# Changing a nanobody against a DUF1254 protein

The target was a DUF1254 domain-containing protein from Streptomonospora, or possibly one domain of it.

Target sequence: MRLPPDHIIAALPSDVAIRVIDLNAVNPAYYVWPSMEDGEFGGSYYATLDPAKMPEGKDWAPTLASPHPGQMERLLESPPDRVEVSAWRTPMSR

Starting nanobody: QVQLVETGGGLVQAGGSLRLSCAASGNTSNIYLMGWFRQAPGKQRELVAAITDGGLPVYADSVKGRFTISRDNTKGSVYLQMNSLKPEDTAVYYCAALAVISIGRHYRYWGRGTQVTVSS

In silico complex, binder last:
């Protein structure tokens, strides 16, 4: 299991540190890391996809983000698909 | 399944020391985190210390510098050395293990707990 560097984990509140470790155990295709501001926890959780570990036939979002660790856990359990930004600008026309 | 058995609790005077042991048995290969939680009467269960399968320790602020967690992965055992004990450390101490079986399937196992009482 990949984890943030030891100095990052050591700088977190203990409940946040444990939650980052827990979140990294949810989905091996994602690396979970905390936002940091001036050496302290910044209030958000990020997950970065390792495409080499993604199951065949999946096209998961390359980045997940949430300030809520419970929401991050749900995203890791059922990751959304990759979505092109241009797709959000075009209304459905059929 | 994983079974956890705590030993080493007891009564000790303030400033004293205790060493807690937790033996894990069963299917321990999927355990990624082991540690200790404590619960005082009328309070919520709180983290004391935890250690990853890679040896990274995490401590609650209230115990940093006084408590040391260690592990023996070959035996599936975790130890908590508690020094400079204070009356506010009085609680039932629970061993815990977190295991992952598959994506989104985590199990948390608990021991029965061991009483630690620190008298002034």

All structures and binding effects here were predicted from modelled interfaces, and none was measured.

## The three CDR loops

The first variant carried G104Y in the nanobody's CDR3 (numbered sequentially along the chain), and it scored below the starting design. The model placed neither reliably on the target, so contacts could not explain the difference.

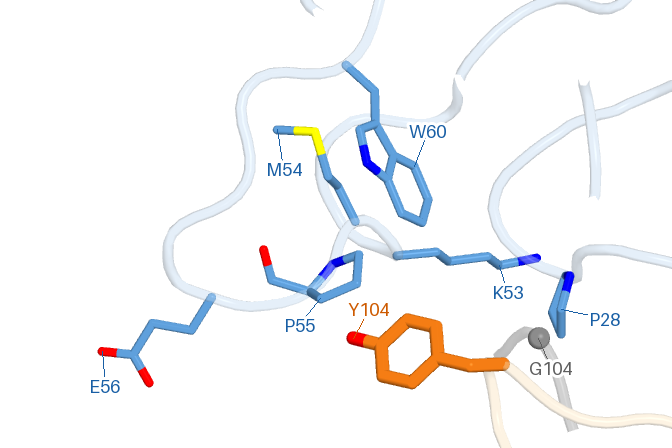
G104Y near target P28, P55 and W60, with the old binder laid onto the new pose: old side chain gray, new one orange, target residues blue. Dashes in these pictures mark polar contacts in a single prediction; only those that persist from model to model count as bonds in the text.

T52K in CDR2 and H106L in CDR3 were together computed to be unfavorable. The binding position remained uncertain, and neither change could be singled out.

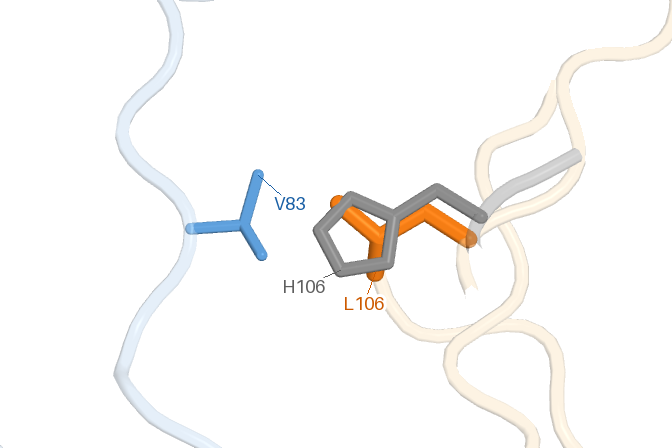
H106L near target V83, with the old binder laid onto the new pose.

With Y32L in CDR1, computed binding went down. Leucine removed an aromatic ring and a hydroxyl, but there was no dependable complex in which to judge their roles.

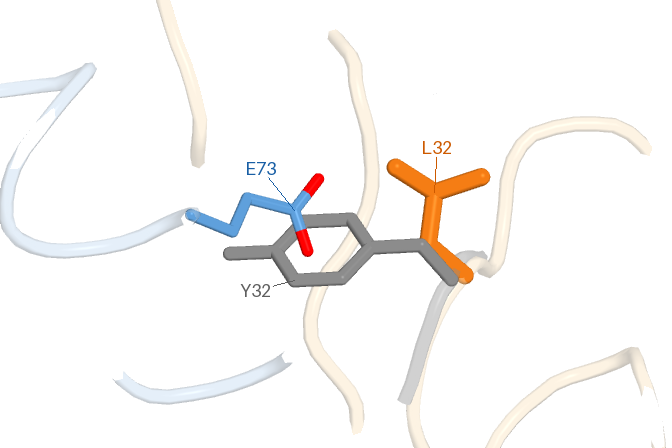
Y32L near target E73, with the old binder laid onto the new pose.

L98V in CDR3 scored above the starting design and became the parent sequence. The nanobody now settled into a defined position, although V98 itself made no consistent contact with the target. The shorter side chain may have helped indirectly, by altering how the loop sat.

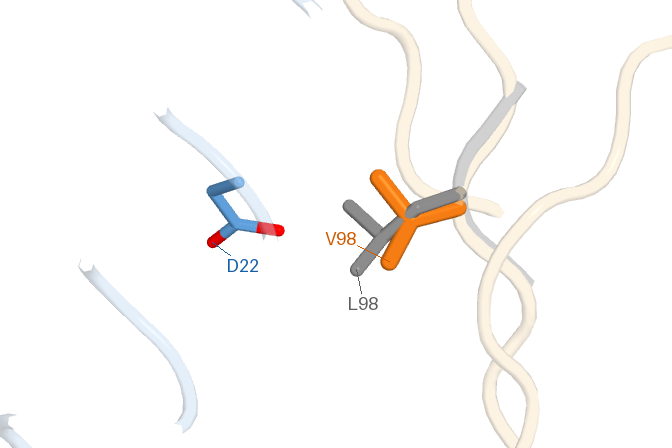
L98V beside target D22.

## The loops along target residues 1 to 26

On this new parent sequence, G104Y sent computed binding sharply down. The backbone of G104 had formed a hydrogen bond with the backbone of target V26, and with tyrosine the model lost its hold on the complex. Glycine allows unusual backbone angles, which this arrangement of the loop may have needed.

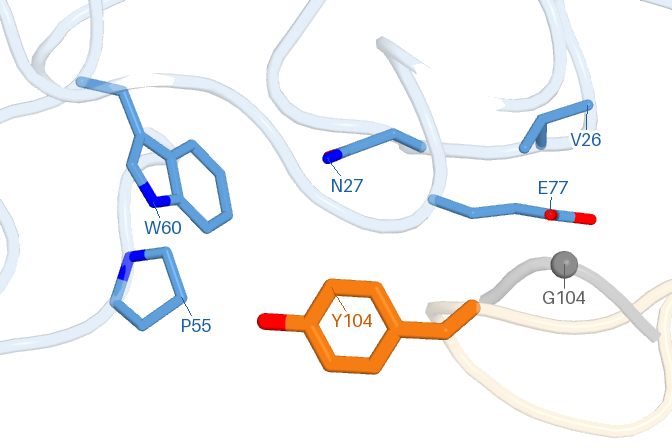
G104Y with target V26, N27, P55, W60 and E77.

Y32F in CDR1 plus V58I in CDR2 scored far below the parent sequence. Binder Y32 had rested against target M1, I21, D22 and A25 and hydrogen-bonded to D22, while V58 had met S14, A17 and I18. The variant could not be placed reliably. Losing the tyrosine hydroxyl or crowding position 58 could each have been responsible.

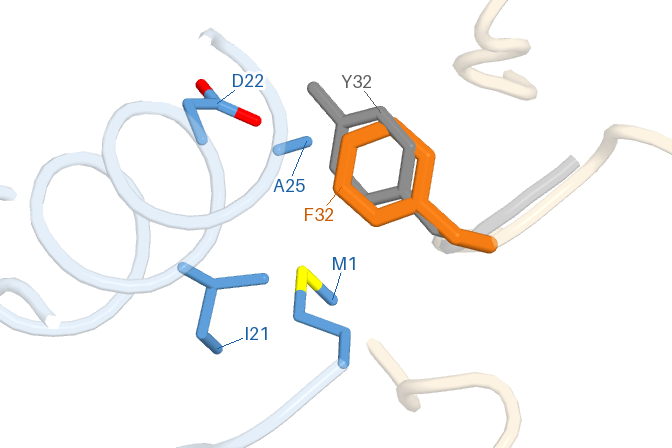
Y32F laid onto the earlier pose, with target M1, I21, D22 and A25.

L56W in CDR2 with V100L in CDR3 was much less likely to bind, by the model. Binder L56 had lain against target D6 and I9, and V100 had only grazed A25. Both changes added bulk, and either might have unsettled the complex, whose geometry became uncertain.

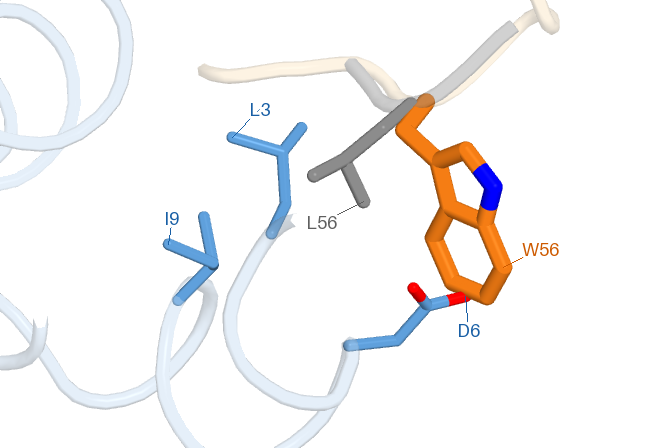
L56W laid onto the earlier pose, with target L3, D6 and I9.

G104R was computed to be unfavorable. A long, charged side chain replaced the glycine whose backbone had bonded to target V26, and no clear binding position survived. This again suggested that the loop, as it then sat, had little tolerance for a side chain there.

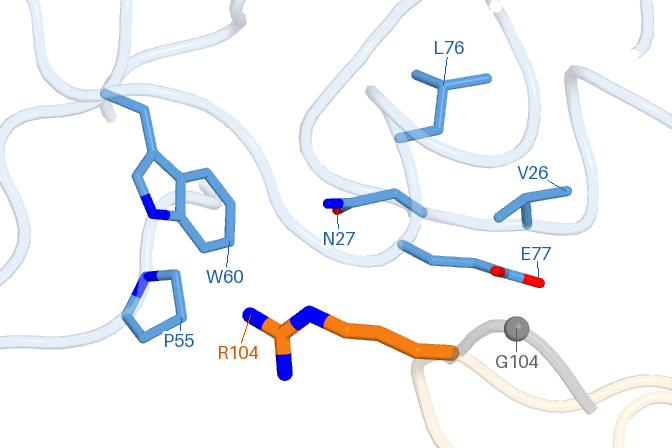
G104R with target V26, N27, L76 and E77.

Computed binding fell steeply for L33I in CDR1 combined with G104L. Binder L33 had made hydrophobic contact with target I18 and I21, and isoleucine moved the side chain's branch closer to the backbone. Since the glycine bonded to V26 went too, the loss of a defined complex could not be assigned to either change.

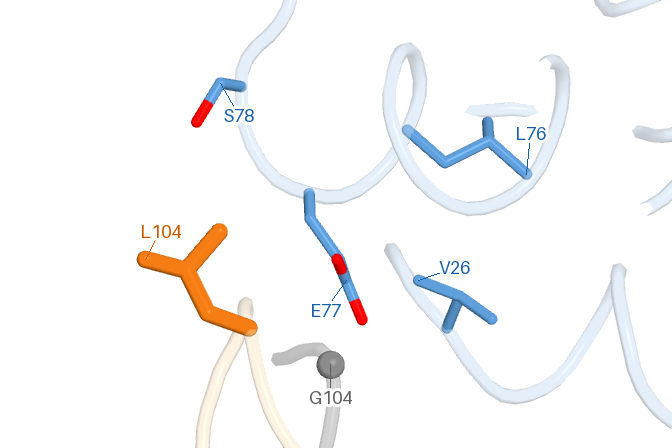
G104L with target V26, L76, E77 and S78.

V58F on its own scored far below the parent sequence. Valine had nestled against target S14, A17 and I18, whereas the phenylalanine variant found no dependable position. A ring was probably too large for this close approach to a helical surface.

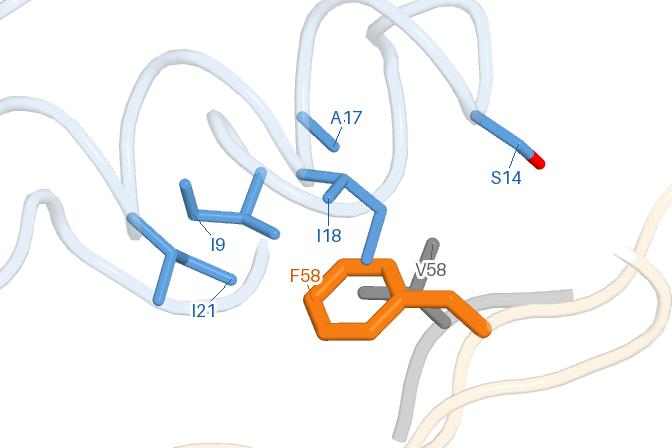
V58F with target I9, S14, A17, I18 and I21.

Y32L, this time alongside V98, was computed to be strongly unfavorable. Leucine could neither reproduce the ring's broad contact with target M1, I21, D22 and A25 nor hydrogen-bond to D22. The model no longer located the nanobody with confidence, suggesting that hydrophobicity alone was insufficient here.

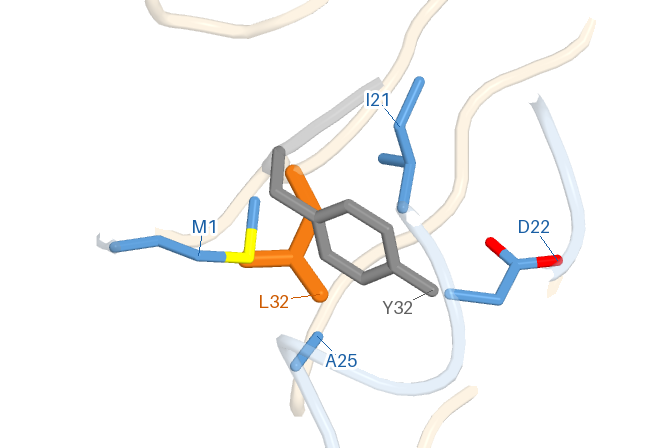
Y32L laid onto the earlier pose, with target M1, I21, D22 and A25.

Pairing L33V with R108E in CDR3 made the nanobody far less likely to bind, by the model. Valine shortened the side chain that had reached target I18 and I21, and glutamate put a negative charge where R108 had formed a salt bridge with target D22. Poorer packing or charge repulsion could explain why the complex became ill-defined.

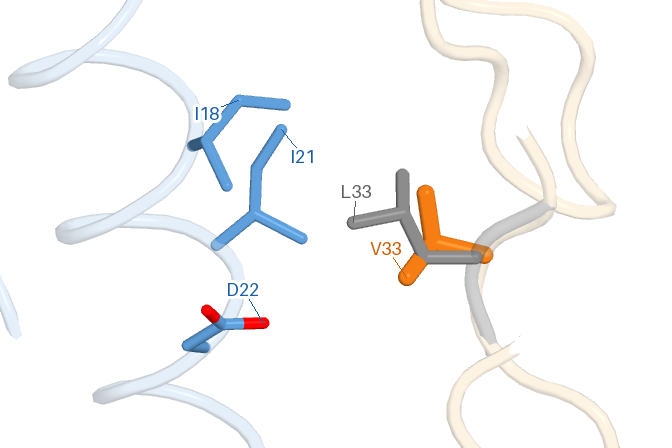
L33V laid onto the earlier pose, with target I18, I21 and D22.

## CDR3 and the surface around target V26

Computed binding went up with H106I, which joined L98V in the parent sequence. Histidine had touched target A25 and V26, while isoleucine touched only V26, so the gain did not come from wider contact. A compact, nonpolar side chain may simply have suited that valine better.

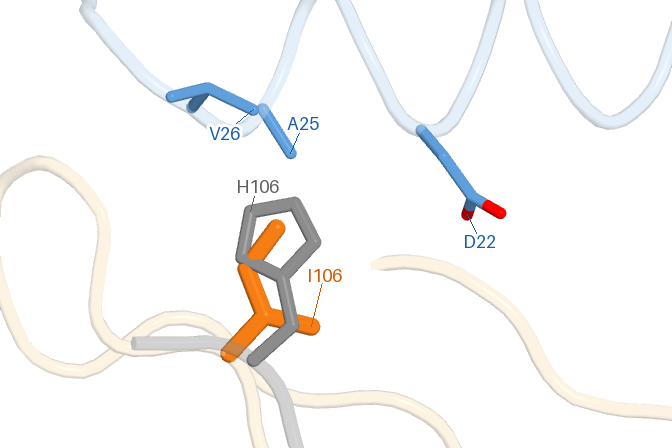
H106I with target D22, A25 and V26.

Added to this parent sequence, G104Y scored far below it. The glycine's backbone hydrogen bond to target V26 had still been present, and the tyrosine variant again lacked a reliable position. Isoleucine at 106 had not been enough to accommodate the ring.

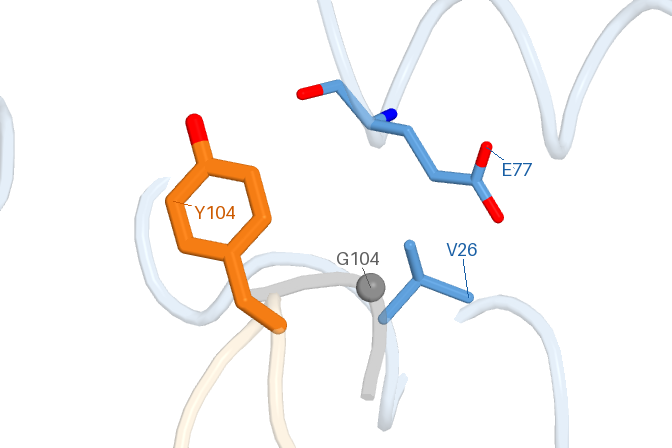
G104Y laid onto the earlier pose, with target V26 and E77.

I106W was computed to be highly unfavorable. Isoleucine had sat against target V26, but with tryptophan the model could not settle on a complex. The much larger side chain probably overfilled the space beside the helix.

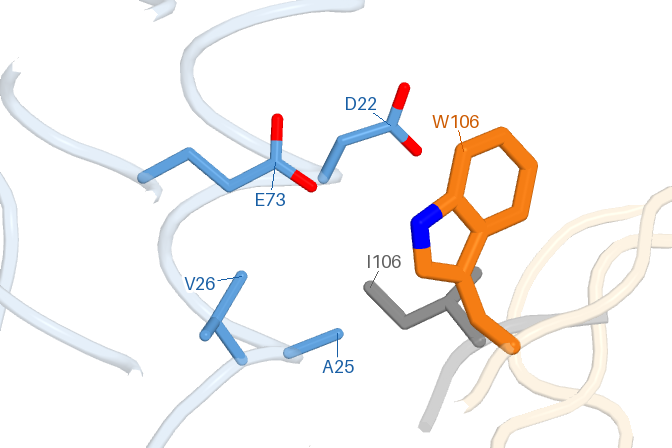
I106W laid onto the earlier pose, with target D22, A25, V26 and E73.

With V98N and G104Y together, computed binding rose sharply, and both entered the parent sequence. V98 had by then been just brushing target D22, whereas asparagine hydrogen-bonded to it. Position 104 gave up its backbone bond to V26, and the tyrosine lay against target V26, N27 and E77. Elsewhere, binder I106 gained contact with D22 and A25, framework L47 reached S14, and I103 lost contact with N27.

G104Y alone had scored far below the same parent sequence, so N98 made the difference between those two variants. Its bond to D22 may have held CDR3 in an arrangement with room for the ring. N98 was never tried with G104, however, so the tyrosine's own share of the gain remained unknown.

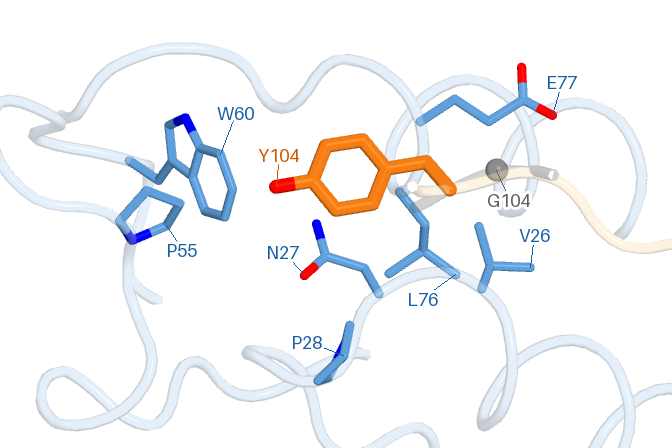
G104Y with target V26, N27, P28, L76 and E77.

Y104H left computed binding essentially unchanged, and the parent sequence kept its tyrosine. Histidine touched the same target residues, V26, N27 and E77, and added a hydrogen bond to the backbone of E77. Either ring appeared able to cover this patch, and the extra bond brought no evident advantage.

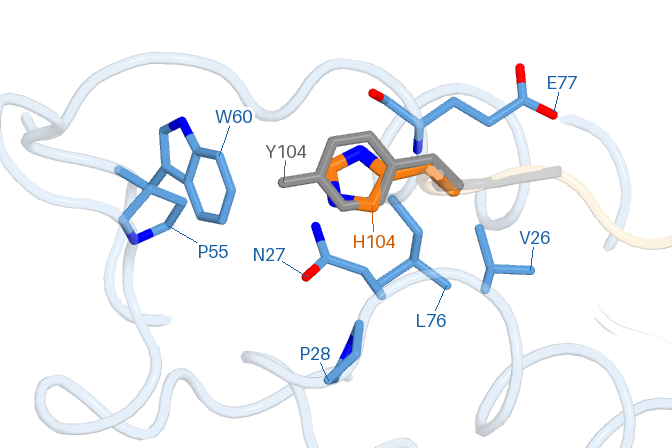
Y104H with target V26, N27, P28, L76 and E77.

## The whole interface

The best design carried L98N, G104Y and H106I. It scored far above the starting nanobody, and its interface was predicted with confidence.

Final sequence: QVQLVETGGGLVQAGGSLRLSCAASGNTSNIYLMGWFRQAPGKQRELVAAITDGGLPVYADSVKGRFTISRDNTKGSVYLQMNSLKPEDTAVYYCAANAVISIYRIYRYWGRGTQVTVSS

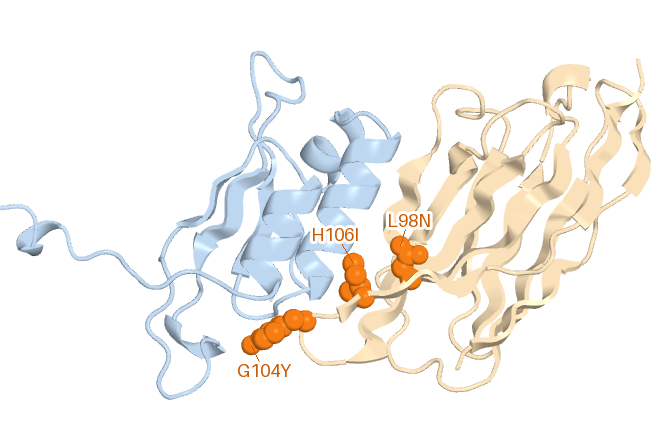
The final complex, with the target pale blue, the binder pale orange and side chains that differ from the start as orange spheres.

The predictions favored a binder that surrounded target D22 with polar partners: hydrogen bonds from Y32 and N98, and a salt bridge from R108. Binder R105 formed another salt bridge, with target E77, though it was never varied.

On the neighboring helical surface, they favored modest, mostly hydrophobic side chains. Binder L33 met target I18 and I21, T52 met I21, L47 and V58 lay against S14 and I18, L56 met D6 and I9, and I106 covered D22, A25 and V26. Of these, only positions 58 and 106 were changed alone, so the evidence was firmest there.

The predictions argued against large aromatic side chains at binder positions 58 and 106, against leucine at 32 and, less directly, against a negative charge at 108. At 104 they accepted tyrosine or histidine over target V26, N27 and E77, but only with asparagine at 98. Without it, every variant that replaced the glycine scored below its parent sequence.